# Editing a minibinder against a DUF6566 domain-containing protein

The target is a DUF6566 domain-containing protein from Desulfobacterales.

Target sequence: MKELGIYQTFDNRQFDVKFDSENNCLIATGPLGVSGTSQEIVIEHVYNEDDAEQAFKQFFKTKRYKGFVITAAPDLLASGEWSTKVVIRKQNGSVIKPFSTANKWDYESEADRHCLNLGKQIVDGQAEFSVDDL

Starting binder sequence: SFNGMSFQEQYDVIKKLLDKIDDDLKNKVPKLGKEERAKELEKLGDERGTAGSLLDIMDDQHPDASPAQQKQEMDLFDQIVSVMKLFRKAQAQ

Predicted structure:
């Protein structure tokens, strides 16, 4: 595996990132300097180390949940705020269904987390939206 | 350990940590001299990183979280964002 260095999340958590060219994935280990809370994150389908930073960022925009893939897709608005927009597909499907609400956020990562939560609510049948046609 | 706790126990641990960081940023840090402030901000930065990691662990361990529990997770995340804003402000002073 090739060491790529330290990658950082929105809230300044640091991960040691390695590229595994044999398995086409990233291995992110962290957070660094936080005893007893080590995580190992495997980010699949990374074929080129030059894509690693975008793949790391995209990992925090995507969640696998109850056989669905939920992706945060907020838009940067003219106000400088971020919209709430999430897209959902079945794990083995190609049809995507978008959902939006009126909520807005100051930061992209803030919007991303709320979008992922909205997606979970939709999959669970806890929102006015539905994925029954997927 | 944290991993063996219930959802509510994990929530309480993270909430207590974030409340402590928030209070220290508002009430302790402004009263410190420059050298002690730098030391305290380093410590609080580490604690903020811990809170973020604990929240991610809690989220991963509870894929079947109830609507009320999902709301609690989002409330903790919103507090992390609030603490980040306070931290950045304190670093700029």
């Amino acid at each position: 595996m090739k060491e790529l260095g330290i990658y950082q999340t929105f809230d300044n958590r640091q991960f040691d990132v390695k590229f595994d060219s044999e398995n086409n994935c990233l291995i992110a280990t962290g957070p660094l300097g936080v005893s007893g809370t080590s995580q190992e994150i495997v980010i699949e389908h990374v074929y080129n180390e030059d894509d690693a930073e975008q793949a790391f960022k995209q990992f925090f925009k995507t969640k696998r949940y109850k056989g669905f893939v939920i992706t945060a897709a907020p838009d940067l608005l003219a106000s400088g705020e971020w919209s709430t927009k999430v897209v959902i597909r079945k794990q083995n499907g190609s049809v995507i269904k978008p959902f939006s609400t009126a909520n807005k956020w100051d930061y992209e990562s803030e919007a991303d987390r709320h979008c992922l939560n909205l997606g979970k609510q939709i999959v669970d049948g806890q929102a006015e939206f539905s994925v029954d046609d997927l | 350990s944290f991993n063996g706790m219930s959802f509510q126990e994990q929530y309480d641990v993270i909430k207590k940590l974030l409340d402590k960081i928030d209070d220290d940023l508002k009430n302790k840090v402004p009263k410190l001299g420059k050298e002690e402030r730098a030391k305290e901000l380093e410590k609080l930065g580490d604690e903020r990183g811990t809170a973020g990691s604990l929240l991610d662990i809690m989220d991963d361990q509870h894929p079947d979280a109830s609507p009320a529990q999902q709301k609690q997770e989002m409330d903790l995340f919103d507090q992390i964002v609030s603490v980040m804003k306070l931290f950045r402000k304190a670093q700029a002073q």

All structures and binding outcomes here are computed predictions, and none has been checked by experiment.

## Aromatic and acidic side chains on helices 2 and 3

How does binding shift, if at all, with F77K in the starting binder?

Prediction: It shifts sharply downward. In the starting design, which is the first reference, F77 on helix 3 rests against target E110 and R113. With lysine, the binder has no reliable modelled position. Losing the ring and bringing a positive charge near target R113 may both contribute. The edit is dropped.

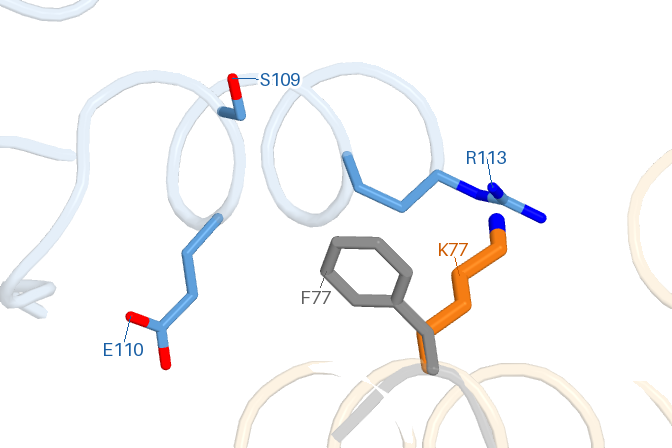
F77K laid onto the earlier design's pose, with the old side chain in gray, the new one in orange and target S109, E110 and R113 in blue. Each close-up shows one of several predicted models, with close polar atoms joined by dashes; only those that persist from model to model count as bonds in the text.

Would you expect D56E to destabilise the complex?

Prediction: Yes, the complex is likely much less stable. Binder D56, on helix 2, forms salt bridges with target R13 and R113, whereas the variant cannot be placed with confidence. Glutamate keeps the charge but is one carbon longer, which suggests that reach matters here. D56 stays.

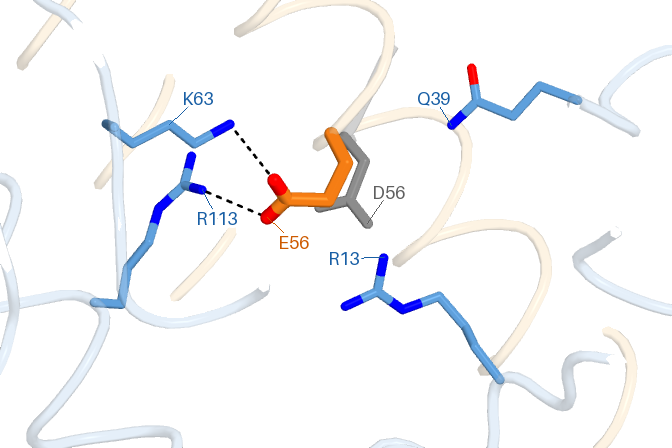
D56E with target R13, Q39, K63 and R113.

Does the binder bind better with D56L and F77W together?

Prediction: No, far worse. Leucine cannot make D56's salt bridges to target R13 and R113, and tryptophan needs more room than F77 beside target E110 and R113. No dependable complex emerges, and the blame cannot be divided between the edits. Neither is kept.

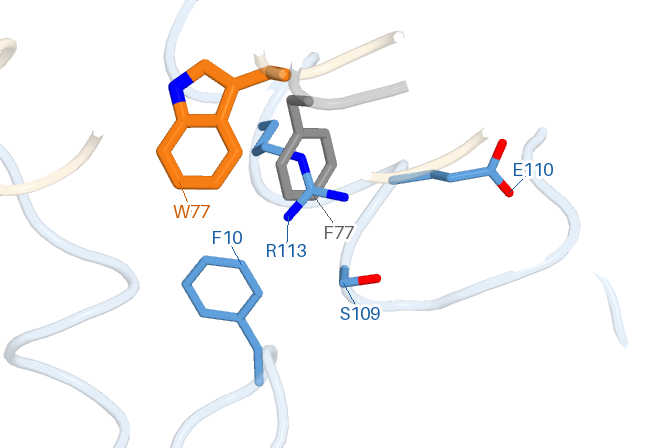
F77W with target F10, S109, E110 and R113.

What verdict would you give D59E?

Prediction: Unfavourable; binding falls steeply. Binder D59, on helix 2, pairs with target K63 and K120. With glutamate the modelled arrangement is too uncertain to show new contacts. The shorter acid may be better placed to meet both lysines. The starting design remains the reference.

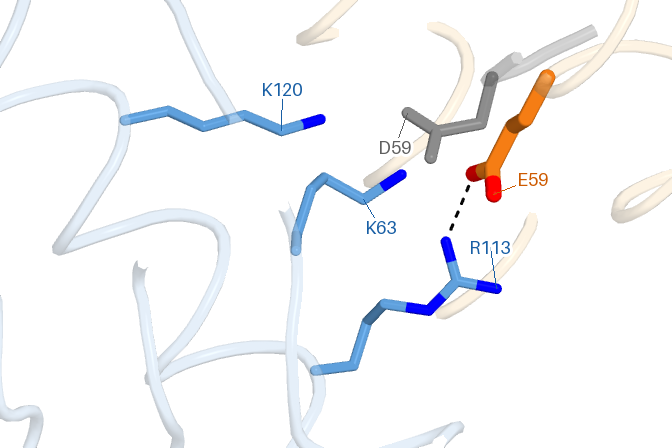
D59E with target K63, R113 and K120.

Which way, if any, does D78Y move binding?

Prediction: It moves upward. Binder D78, on helix 3, hydrogen-bonds to target H114 but lies near target E110, another negative charge. Tyrosine keeps the H114 bond, and both packs against E110 and hydrogen-bonds to it. Relief of repulsion plausibly helps in this background.

Other contacts change too: binder S53 gains a hydrogen bond to target R13 and binder Q70 meets target N117, while binder D56 loses its bridge to target R113. This variant becomes the reference.

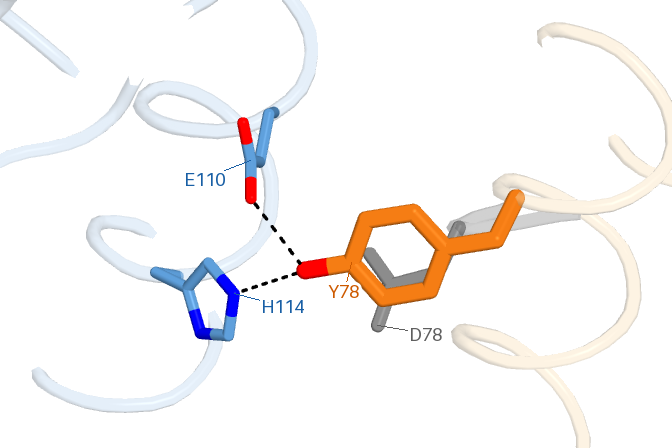
D78Y with target E110 and H114.

Is D56F likely to destabilise the complex?

Prediction: Yes, severely. In the reference, binder D56 still forms a salt bridge with target R13. Phenylalanine puts an uncharged ring in its place, and no convincing bound arrangement is found. This basic patch seems to favor a small acid, and the edit is discarded.

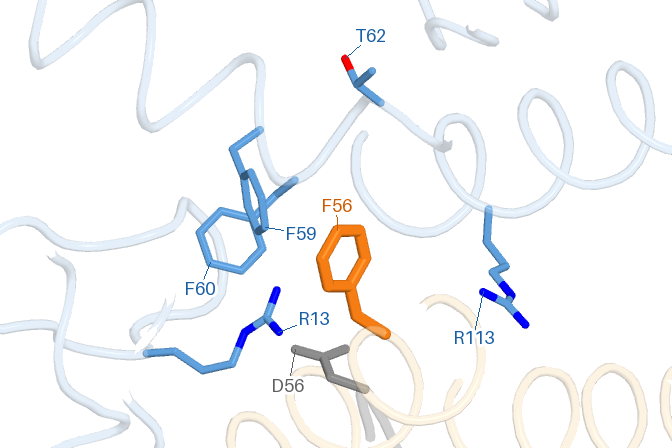
D56F with target R13, F59, F60, T62 and R113.

## Helix 2 and the margins of the interface

Does the binder hold the target better with D23S and L54E?

Prediction: Yes, better. Neither position 23 on helix 1 nor position 54 on helix 2 keeps a consistent contact with the target, in the reference or in the variant. The contacts do not explain the gain, and neither edit can be credited alone. Both pass into the new reference.

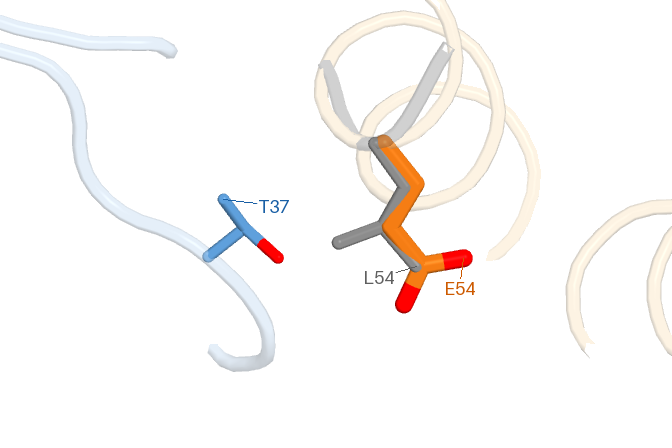
L54E with target T37.

What is the verdict on R48I?

Prediction: Favourable; binding goes up. Binder R48, on helix 2, hydrogen-bonds to the backbone of target D11, while isoleucine packs against that residue. The binder's backbone gains hydrogen bonds from G45 to target N12 and from G49 to the backbone of target D11. Binder D46 also leaves target V34 and S35 for G33.

The shorter side chain may let helix 2 settle against target D11 and N12. R48I joins the reference.

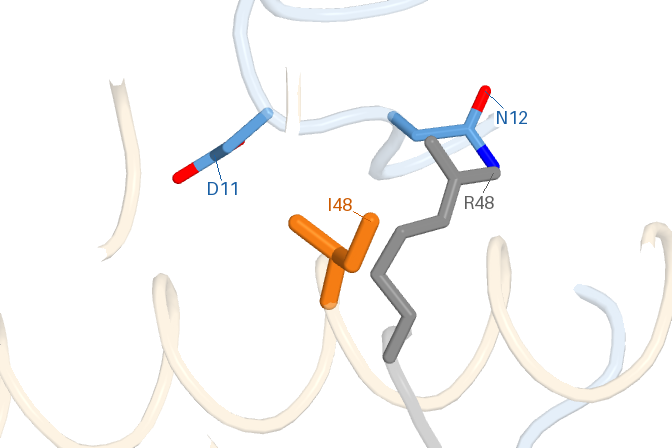
R48I with target D11 and N12.

How does binding respond, if at all, to R88E?

Prediction: It hardly shifts. Binder R88, late in helix 3, only grazes target Q8 and N12, and glutamate makes no lasting contact. Tolerance of a reversed charge suggests that this position contributes little. The reference keeps R88.

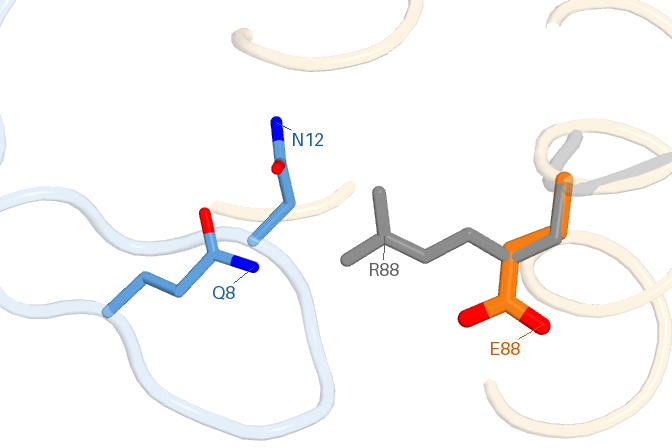
R88E with target Q8 and N12.

Would you expect R88K to make the complex less stable?

Prediction: No, stability likely stays about the same. Lysine retains the positive charge and brushes target Q8, where arginine lightly touches both Q8 and N12. Contacts this faint probably leave little to lose. The edit is not carried forward.

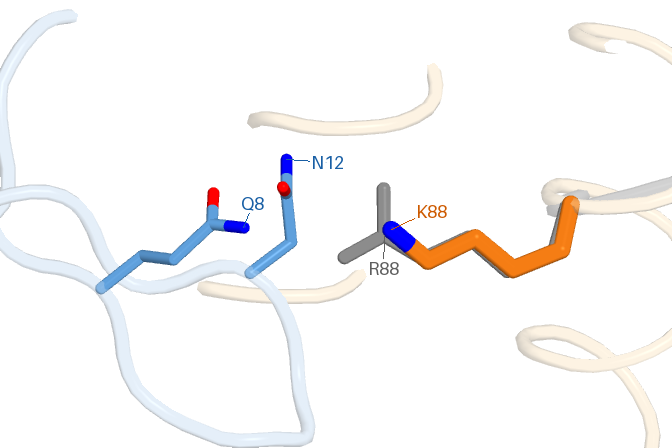
R88K with target Q8 and N12.

Is binding better with V13A and Y78D?

Prediction: No, about the same. Binder position 13, on helix 1, has no regular target partner before or after. Restoring D78 keeps the hydrogen bond to target H114 but gives up tyrosine's contacts with target E110. Elsewhere, binder T50 and S53 pick up target V34 and P31, while binder E73 loses a salt bridge to target R113.

Tyrosine's earlier advantage may therefore depend on the rest of the binder, although the accompanying V13A prevents a clean comparison. The reference retains V13 and Y78.

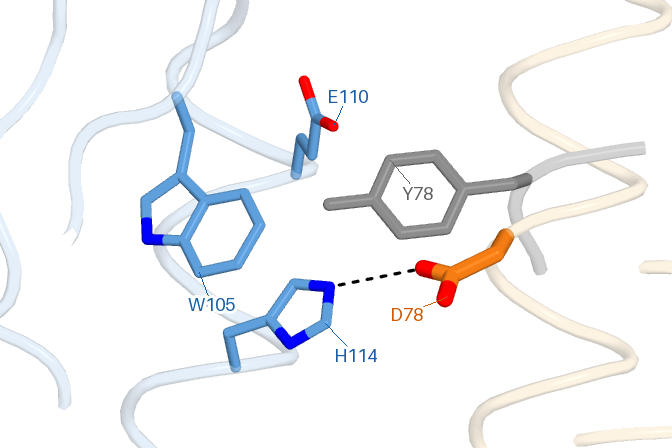
Y78D with target W105, E110 and H114.

How would you judge S53E for binding the target?

Prediction: Neutral; binding is essentially flat. Binder S53, on helix 2, skims target R13 and P31. Glutamate lies against target R13, G33 and V34, and hydrogen-bonds to Q39 and the V34 backbone. The cost of partly burying a charge may offset these additions, as may the lost contact between binder D46 and target G33. S53 stays.

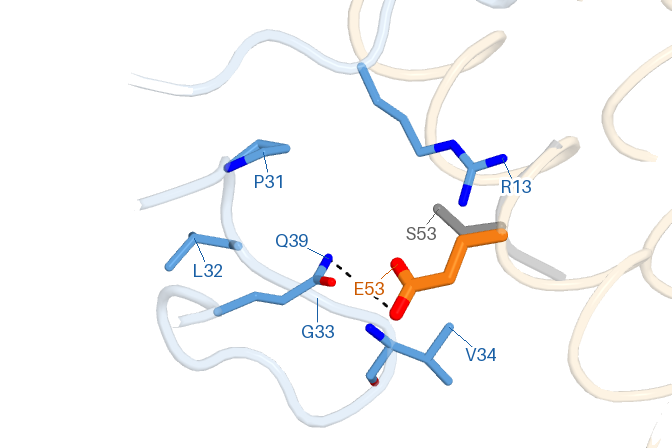
S53E with target R13, P31, L32, G33, V34 and Q39.

## The face of helix 3 and its neighbours

Does I80E shift binding, and if so, which way?

Prediction: It shifts far downward. Binder I80 packs against target F10. Glutamate instead forms a salt bridge with target R113 and sits close to the negative charge of target D11. The binder moves on the target, and its I48 and L55 lose their contacts with target D11 and R113, respectively. The new bridge apparently cannot make up for the repulsion and lost nonpolar packing. The reference is unchanged.

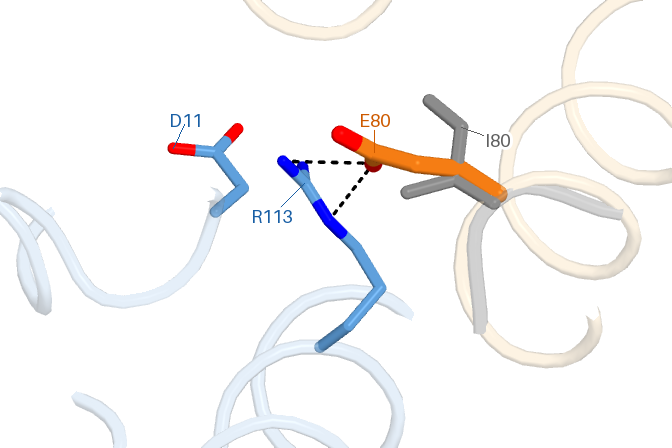
I80E with target D11 and R113, the old binder laid onto the new pose.

Would F77Y destabilise the complex?

Prediction: Yes, the complex is likely destabilised. In the reference, binder F77 nestles among target F10, S109, E110 and R113. Tyrosine adds a hydrogen bond to the S109 backbone but no longer packs against E110. Making room for the hydroxyl may spoil the ring's fit, and F77 is retained.

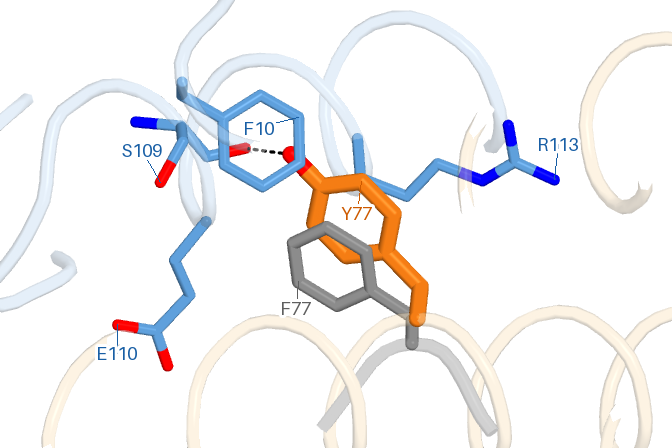
F77Y with target F10, S109, E110 and R113.

Does the binder bind better with D56Y and V81Y?

Prediction: No, much worse. Binder D56 bridges to both target R13 and R113 in this reference, whereas Y56 merely leans on R13. On helix 3, V81 scarcely reaches target F10 and S109, while Y81 packs against both, along with E110 and R113, and hydrogen-bonds to the S109 backbone.

The lost salt bridges are a likely cause, given the other D56 variants. However, Y81 could also compete with binder F77 for the same surface, and it is not tested alone. Both edits are dropped.

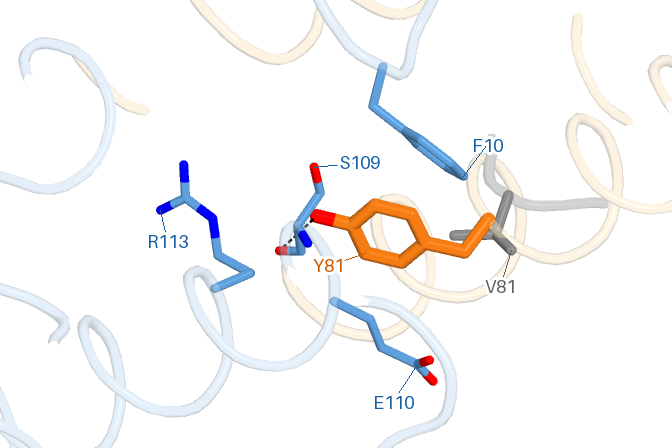
V81Y with target F10, S109, E110 and R113.

What verdict would you give S53M combined with F77M?

Prediction: Unfavourable; binding goes down. Binder M53 packs against target P31 and T37, replacing serine's light touch on R13 and P31. Binder M77 keeps target F10 and R113 but loses S109 and E110. A flexible chain may fill this site less well than a flat ring, though the effects of the two edits cannot be separated. Neither is adopted.

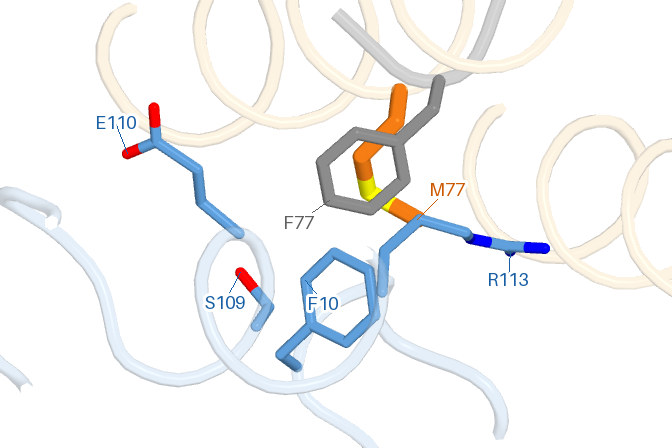
F77M with target F10, S109, E110 and R113.

How does binding change, if at all, with F87L?

Prediction: It stays about level. Binder F87, near the end of helix 3, has only a glancing contact with target N12, and leucine has no persistent one. The ring seems to add little to the interface. The reference stands.

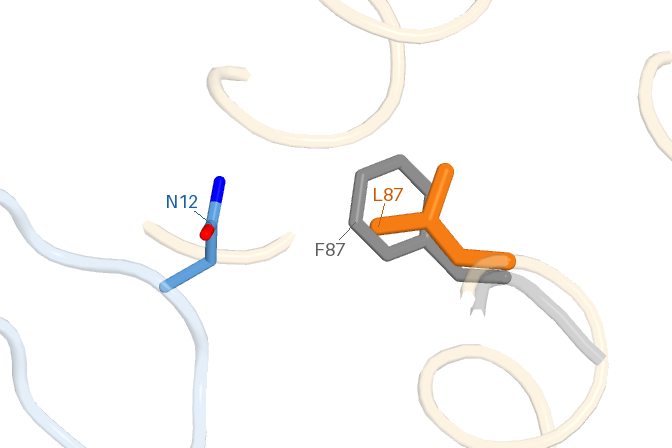
F87L with target N12.

## The whole interface

The best design overall carries D23S, R48I, L54E and D78Y. Its interface is modelled with confidence, and it is predicted to bind far better than the starting binder.

Final binder sequence: SFNGMSFQEQYDVIKKLLDKIDSDLKNKVPKLGKEERAKELEKLGDEIGTAGSELDIMDDQHPDASPAQQKQEMDLFYQIVSVMKLFRKAQAQ

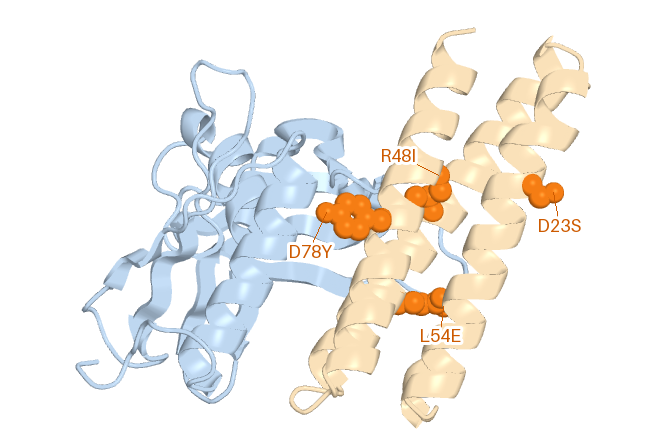
The final complex, with the target in pale blue, the binder in pale orange and the side chains that differ from the start as orange spheres.

On helix 2, the predictions favor short acids facing the target's basic residues: binder D56 for target R13 and R113, and binder D59 for target K63 and K120. Binder D60, D64 and E73 add salt bridges, but no variant tests them. Earlier in helix 2, isoleucine is preferred to arginine at position 48, where it comes with backbone hydrogen bonds to target D11 and N12.

On helix 3, they favor phenylalanine at 77, among target F10, S109, E110 and R113, and nonpolar isoleucine at 80, against target F10. Tyrosine at 78 suits target E110 and H114, though its advantage may depend on context. Binder positions 53, 87 and 88 tolerate the single edits tried, without gain.

The predictions argue against replacing binder D56 or D59, even with glutamate, against exchanging F77, even for tyrosine, and against an acid at 80. Extra contacts alone do not ensure better predicted binding: the favored designs keep the short acids and the nonpolar packing together.